The target is a type II toxin-antitoxin system RelE/ParE family toxin from Pseudomonadota.

Target sequence: MSRLIWSPQALLDVQRLYRFLASKNIDAAKRAVKSIRQGVKVLGQQPGVGRPVEDMEPEYREWLIDFGDSGYVAMYRIDGADVVILAVRHQREVGY

Starting antibody Fv, numbered sequentially along each chain: VH: EVQLVQSGPELKKPGASVKVSCKASGYNLTDLPVNWVRQAPGQGLEWMGWIFHLLEILTYADDFKGRFVFSLDTSVSTAYLQISSLKAEDTAVYYCERGLEFDNWGQGTLVTVSS VL: DIQVTQSPSSLSASVGDRVTITCITSTDKFSIINWYQQKPGKVPKLLISGASNLQPGVPSRFSGSGSGTDFTLTISSLQPEDVATYYCLQISYNSVTFGQGTKVEIK

All structures and binding effects here are computed predictions, not experimental measurements.

## Mutant 1

Problem: The starting design is the first template. Is there any binding benefit from VH L54W with VL S92T?

Solution: None; the pair is a predicted liability. VH L54 lies against target Y18 and V33. Tryptophan keeps the V33 contact and makes a backbone hydrogen bond to target R37, but leaves Y18. VL 92 only grazes target P8 either way, so a poor fit of the bulky ring is the likelier cause.

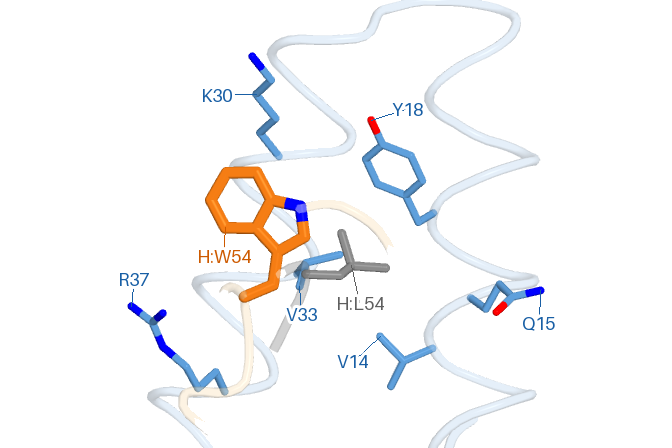
VH L54W is shown near target Y18, V33 and R37, with the old side chain gray, the new one orange and target residues blue. In every panel, a dashed line is a polar contact in that particular model; the text follows the consensus of the predictions, so the two can differ.

## Mutant 2

Problem: Would swapping the template for the variant with VH I57W and VL F30Q improve binding?

Solution: No, a large setback is predicted. In the template, VH I57 touches target W6, and VL F30 covers target V84 and L86. The mutant cannot be placed reliably, so crowding by tryptophan and lost hydrophobic contact with glutamine are only possibilities.

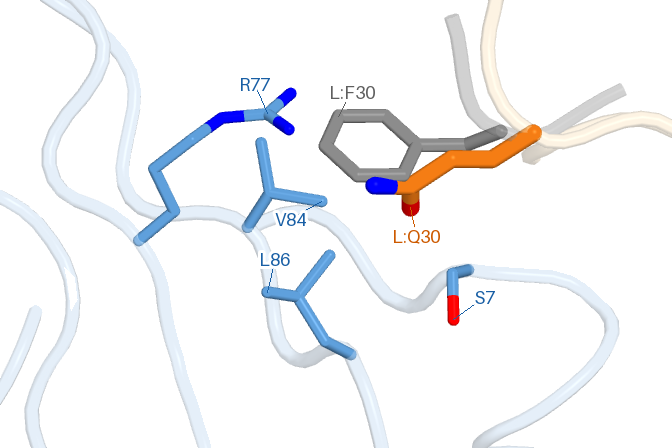
VL F30Q is shown near target V84 and L86.

## Mutant 3

Problem: Categorise VL F30Y/N94S: affinity-enhancing, affinity-reducing or affinity-neutral.

Solution: Affinity-neutral in the model, so the template stays. VL Y30 keeps target L86 but loses V84, and VL S94 gives up a faint contact with target I5. Elsewhere, VH E101 gains a salt bridge to target R19, which may offset these losses.

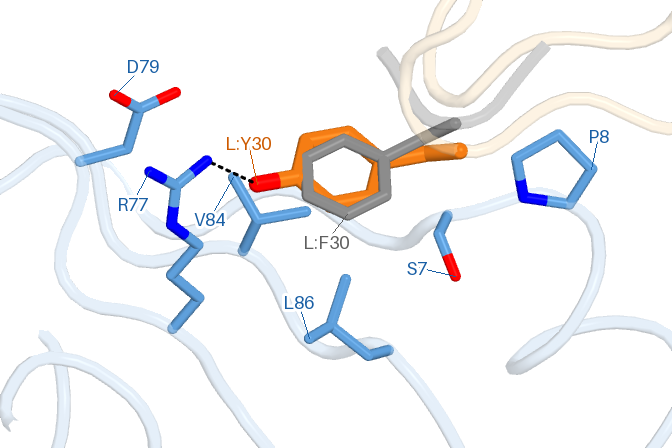
VL F30Y is shown near target R77, V84 and L86.

## Mutant 4

Problem: Would VH D31Y/L32Y with VL Y93F make the binder better?

Solution: Probably not; it looks worse. The VH tyrosines preserve the contacts with target Y18 and Q15, and VH R98 no longer sits near the like-charged target R19. VL F93 still meets target I5 and V84 but lacks the hydroxyl that bonded to target D79. That loss may contribute, as may removing the acid at VH 31.

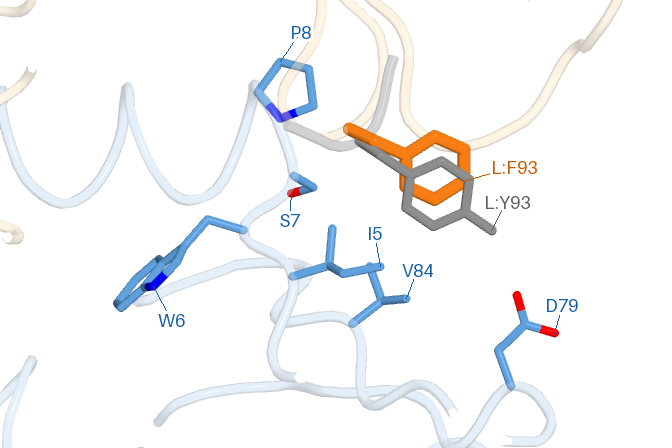
VL Y93F is shown near target I5, D79 and V84.

## Mutant 5

Problem: Does VH L55I/I57W bring any binding benefit?

Solution: None; it is a serious predicted liability. Both original side chains rest against target W6, and the mutant has no dependable pose. VH I57W has now appeared in two such mutants, suggesting that tryptophan is too large here, although neither tests it alone.

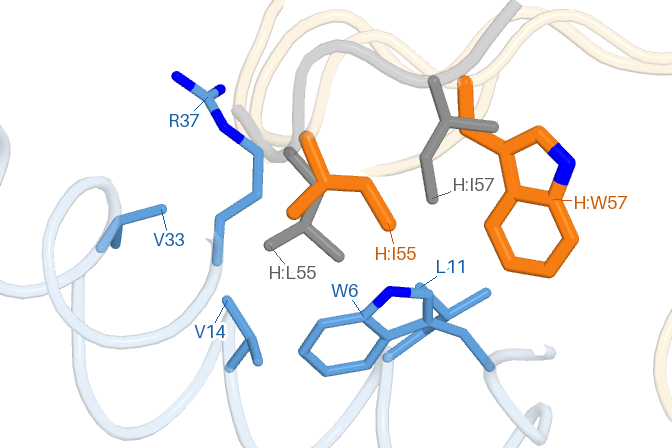
VH L55I/I57W is shown near target W6, L11 and V14.

## Mutant 6

Problem: Would the variant with VH D31R and VL K29E/Y93K improve on the template?

Solution: No, the model gives a major setback and no trustworthy complex. The edits reverse the charge at VH 31, beside target Y18, and at VL 29, which had no stable contact. Lysine also replaces the VL ring lying on target I5 and V84, and plausibly suits that nonpolar patch poorly. The effects cannot be separated.

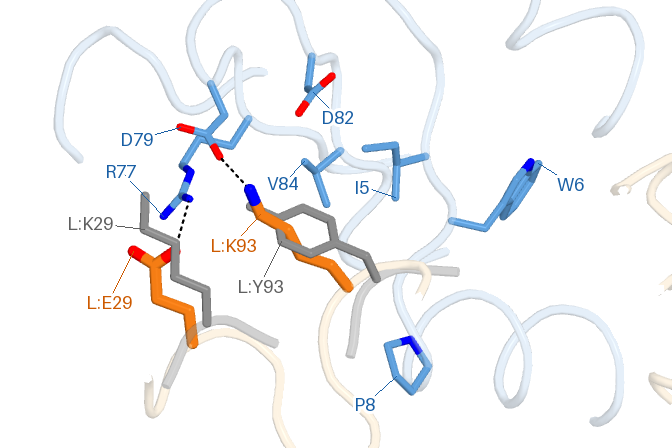
VL K29E/Y93K is shown near target I5, R77, D79 and V84.

## Mutant 7

Problem: Is VH L54F with VL S92D/Y93F affinity-enhancing, affinity-reducing or affinity-neutral?

Solution: Strongly affinity-reducing, by prediction. The edits enlarge the VH side chain against target Y18 and V33, put a charge beside target P8, and remove the hydroxyl bonded to target D79. Any of these could matter, but the pose is too uncertain to say which.

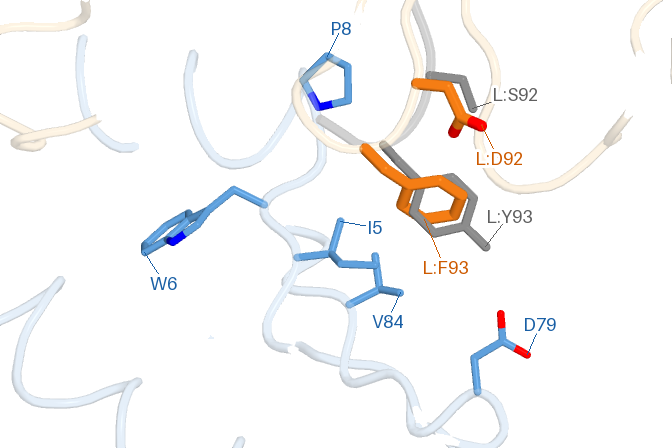
VL S92D/Y93F is shown near target P8, D79 and V84.

## Mutant 8

Problem: Would VH F52V/I57F make the binder better?

Solution: Probably not; it looks unchanged, and neither edit is kept. The smaller VH V52 still reaches target L11, while VH 57 shifts from target W6 to L11. VH L100 also picks up target P8. One hydrophobic side chain growing as another shrinks may keep this patch covered.

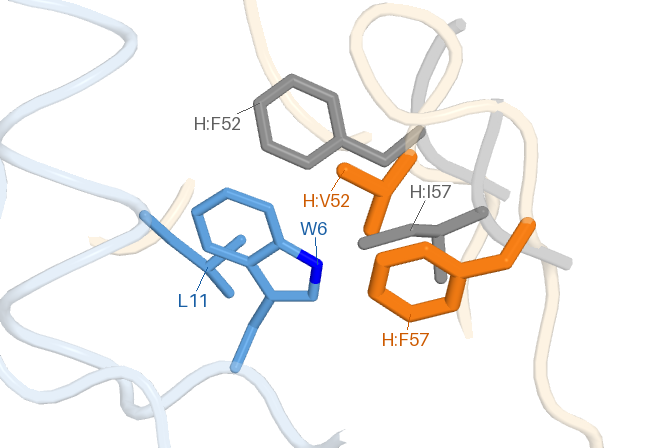
VH F52V/I57F is shown near target W6 and L11.

## Mutant 9

Problem: Is there any binding benefit from VH L54I/L55F with VL I91T?

Solution: None; a large loss is predicted, with no reliable placement on the target. The VH leucines contacted target Y18, V33 and W6, and VL I91 contacted target P8. Both VH replacements remain hydrophobic, so altered shape may be at fault, or else the polar threonine beside proline.

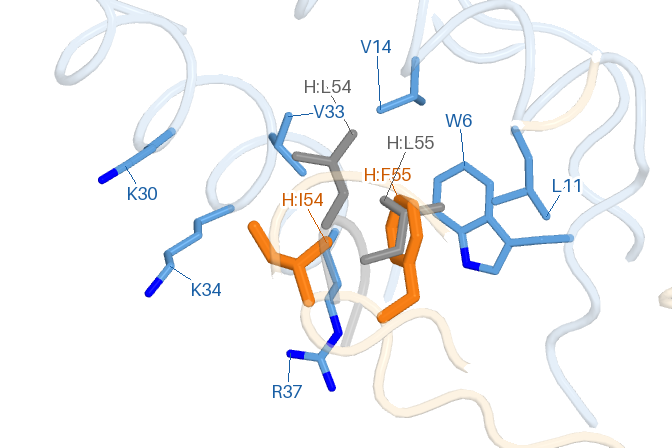
VH L54I/L55F is shown near target W6, V33 and R37.

## Mutant 10

Problem: Would swapping the template for the variant with VH L32Y and VL N94H improve binding?

Solution: Yes, a predicted improvement, and this becomes the template. VH Y32 keeps the leucine's contact with target Q15 and adds a hydrogen bond to target R19, something a leucine side chain cannot offer. VL H94 brushes target D79 and D82 as well as I5. Elsewhere, VH F52 gains target Q15, VH R98 is no longer close to target R19, and VL Y93 loses target I5. The new bond probably helps, but VH L32Y was also in the poorer mutant 4, so accompanying edits matter.

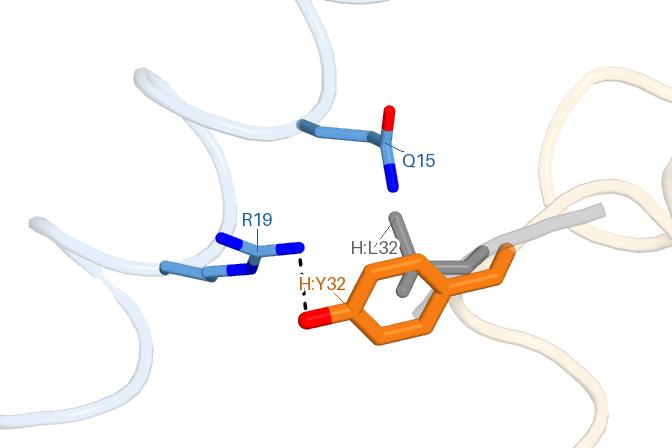
VH L32Y is shown near target Q15 and R19.

## Mutant 11

Problem: Categorise VH D31S with VL K29L: affinity-enhancing, affinity-reducing or affinity-neutral.

Solution: Affinity-reducing, as computed. The local contacts do not explain it: VH S31 keeps target Y18 and adds a backbone hydrogen bond to target Q15, while VL L29 removes a positive charge near target R77. The cost may be indirect, since VL F30 loses target Y60 and VL Y93 loses its bond to target D79, despite regaining I5.

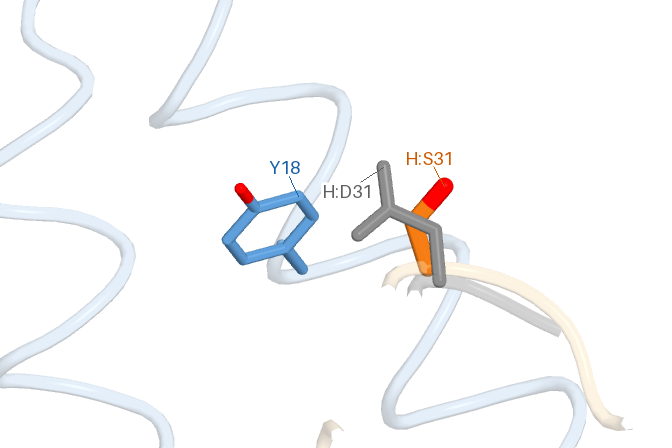
VH D31S is shown near target Y18.

## Mutant 12

Problem: Would VH L54A with VL S92T make the binder better?

Solution: Probably not; it looks far worse. VH A54 retains the template's backbone hydrogen bond to target R37 but reaches neither Y18 nor V33, and several other contacts rearrange. VL 92 still only skims target P8. Together with mutant 1, this suggests that leucine's size fits the helical surface, although both mutants also carry VL S92T.

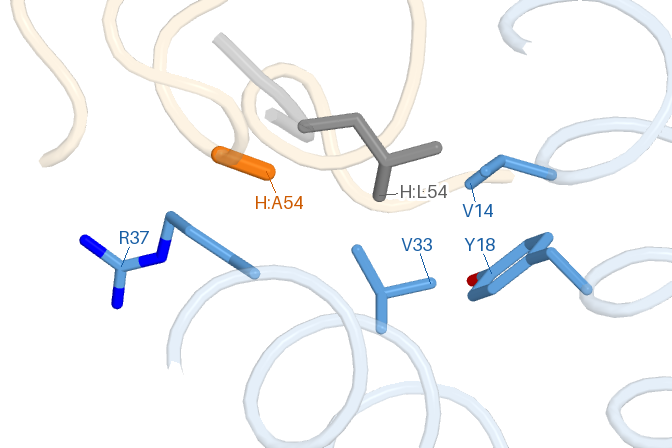
VH L54A is shown near target Y18, V33 and R37.

## Mutant 13

Problem: Does VH F52Y/L55N offer any binding benefit?

Solution: None; it is a major predicted liability. In the template, VH F52 meets target L11 and Q15, and VH L55 meets target W6 and V14. Both edits bring polar groups to a mostly hydrophobic surface, where burial could be costly, but no credible pose emerges to confirm this.

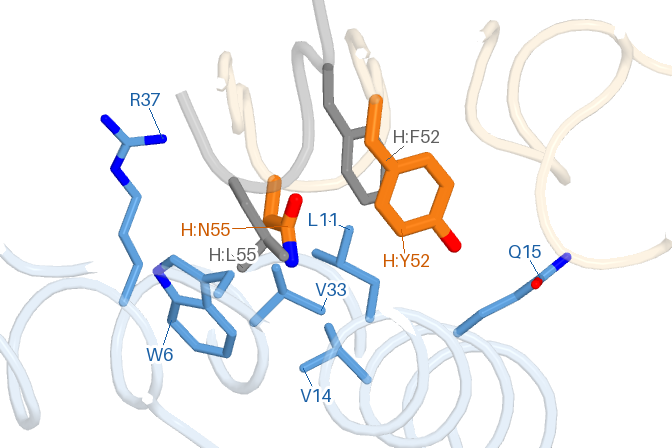
VH F52Y/L55N is shown near target W6, L11, V14 and Q15.

## Mutant 14

Problem: Would replacing the template with the VH D31F/L54F variant improve binding?

Solution: No, a large setback is expected. VH F31 touches target Y18, as aspartate did. VH F54 keeps target V33 and the backbone bond to R37 but trades Y18 for K34. Nearby, VH F52 loses target Q15 and VH L55 exchanges target V14 for R37. As with tryptophan, a ring at VH 54 seems unable to sit where leucine does.

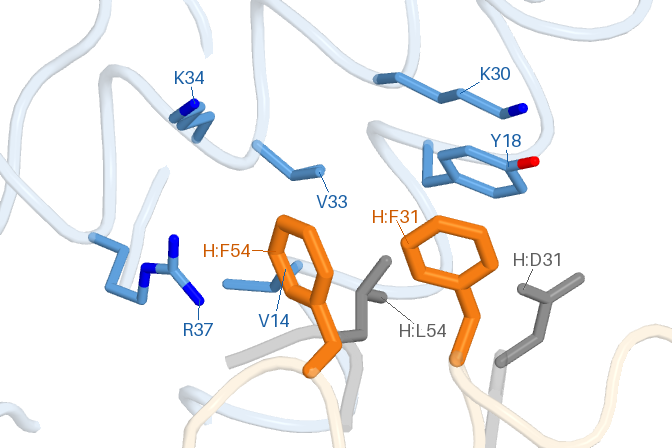
VH D31F/L54F is shown near target Y18, V33 and K34.

## Mutant 15

Problem: Is VH D31E with VL F30Y/I91V affinity-enhancing, affinity-reducing or affinity-neutral?

Solution: Affinity-enhancing in the model, and all three edits enter the template. VH E31 keeps the negative charge and the contact with target Y18, adding a backbone hydrogen bond to target Q15. VL Y30 holds target L86, trades Y60 for V84 and hydrogen-bonds to R77. VL V91 still meets target P8, and VL Y93 regains target I5. The new bonds may help, yet neither earns sole credit: mutant 11 also bonded to target Q15, and mutant 3 carried VL F30Y without gain.

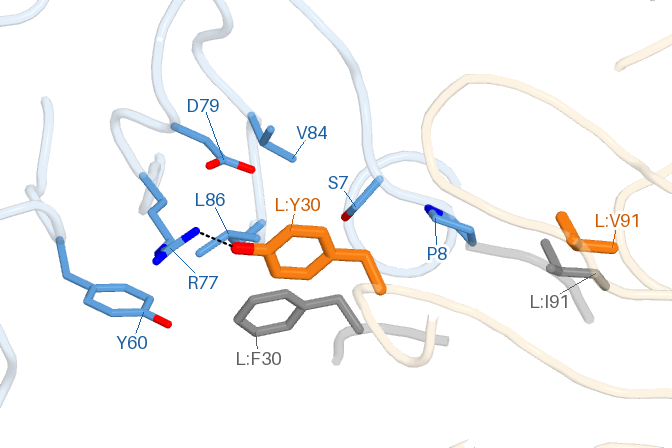
VL F30Y/I91V is shown near target P8, R77, V84 and L86.

## Mutant 16

Problem: Would VH E31D with VL Y30F/Y93N make the binder better?

Solution: Probably not; it looks much worse. The two reversions remove the hydrogen bonds to target Q15 and R77. VL Y93 lay against target I5, S7 and V84, whereas the small, polar asparagine makes only glancing contacts. Lost packing there probably adds to any cost of the reversions.

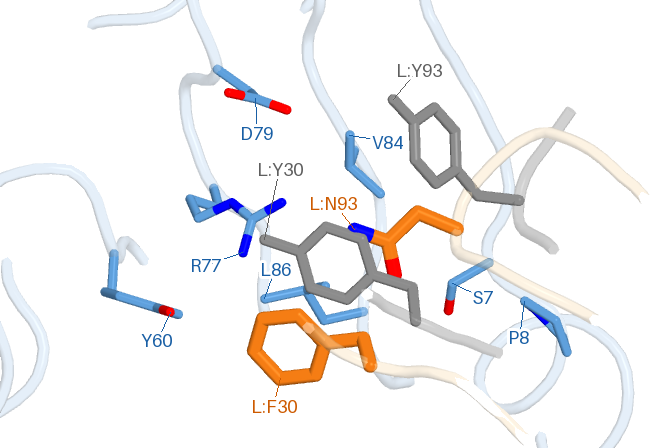
VL Y30F/Y93N is shown near target S7, R77 and V84.

## Mutant 17

Problem: Is there any binding benefit from VL Y30H/Y93P?

Solution: Yes, a predicted benefit, and both edits are kept. VL H30 retains target L86 but gives up V84 and the bond to R77. VL P93 keeps target S7 and V84 and exchanges I5 for P8. VL H94 gains a hydrogen bond to target D82 and VL K29 is no longer near the like-charged target R77, though VH L100 loses target P8. Rigid, nonpolar proline may preserve packing while positioning its neighbour, but its effect is not isolated.

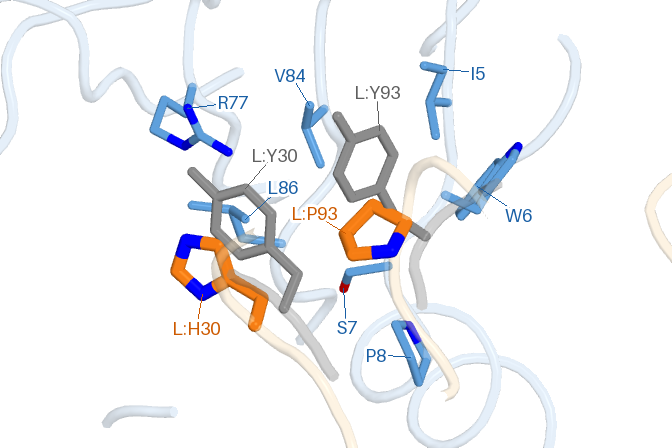
VL Y30H/Y93P is shown near target S7, P8, V84 and L86.

## What the target wants

Mutant 17 is the best design overall, with a confidently modelled interface and far better predicted binding than the start. It carries VH D31E/L32Y and VL F30H/I91V/Y93P/N94H.

Final sequence: VH: EVQLVQSGPELKKPGASVKVSCKASGYNLTEYPVNWVRQAPGQGLEWMGWIFHLLEILTYADDFKGRFVFSLDTSVSTAYLQISSLKAEDTAVYYCERGLEFDNWGQGTLVTVSS VL: DIQVTQSPSSLSASVGDRVTITCITSTDKHSIINWYQQKPGKVPKLLISGASNLQPGVPSRFSGSGSGTDFTLTISSLQPEDVATYYCLQVSPHSVTFGQGTKVEIK

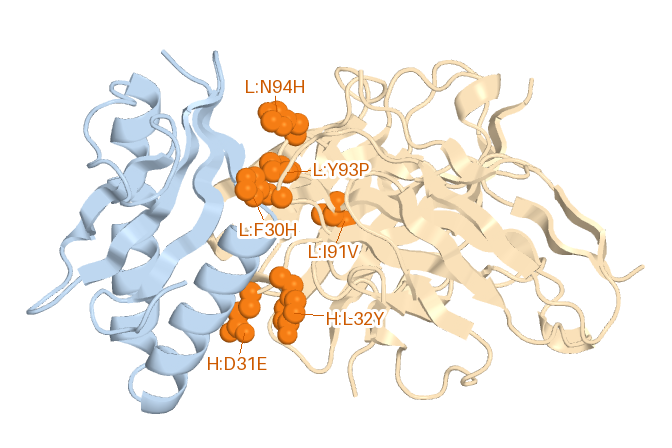
The whole final complex is shown with the target pale blue, the binder pale orange and side chains that differ from the start as orange spheres.

The predictions favor a closely fitted hydrophobic core. VH L54 spans target Y18 and V33, VH L55 and I57 cover target W6, and VH W50, F52 and L100 gather around target L11. At the rim, they favor glutamate at VH 31 beside target Q15 and Y18, and tyrosine at VH 32 bonding to target R19. The unedited VH E56 supplies a salt bridge to target R37.

On the VL side, they favor compact nonpolar residues around target P8, namely VL I32, V91 and P93. A ring at VL 30 covers target L86, and histidine at VL 94 reaches target I5 and D82.

The predictions argue against replacing leucine at VH 54 or 55, placing tryptophan at VH 57, dropping the acid at VH 31, changing VL S92, or putting lysine or asparagine at VL 93. Every mutant combines edits, so these preferences are inferred from recurring patterns and contacts, and none rests on a single edit tested alone.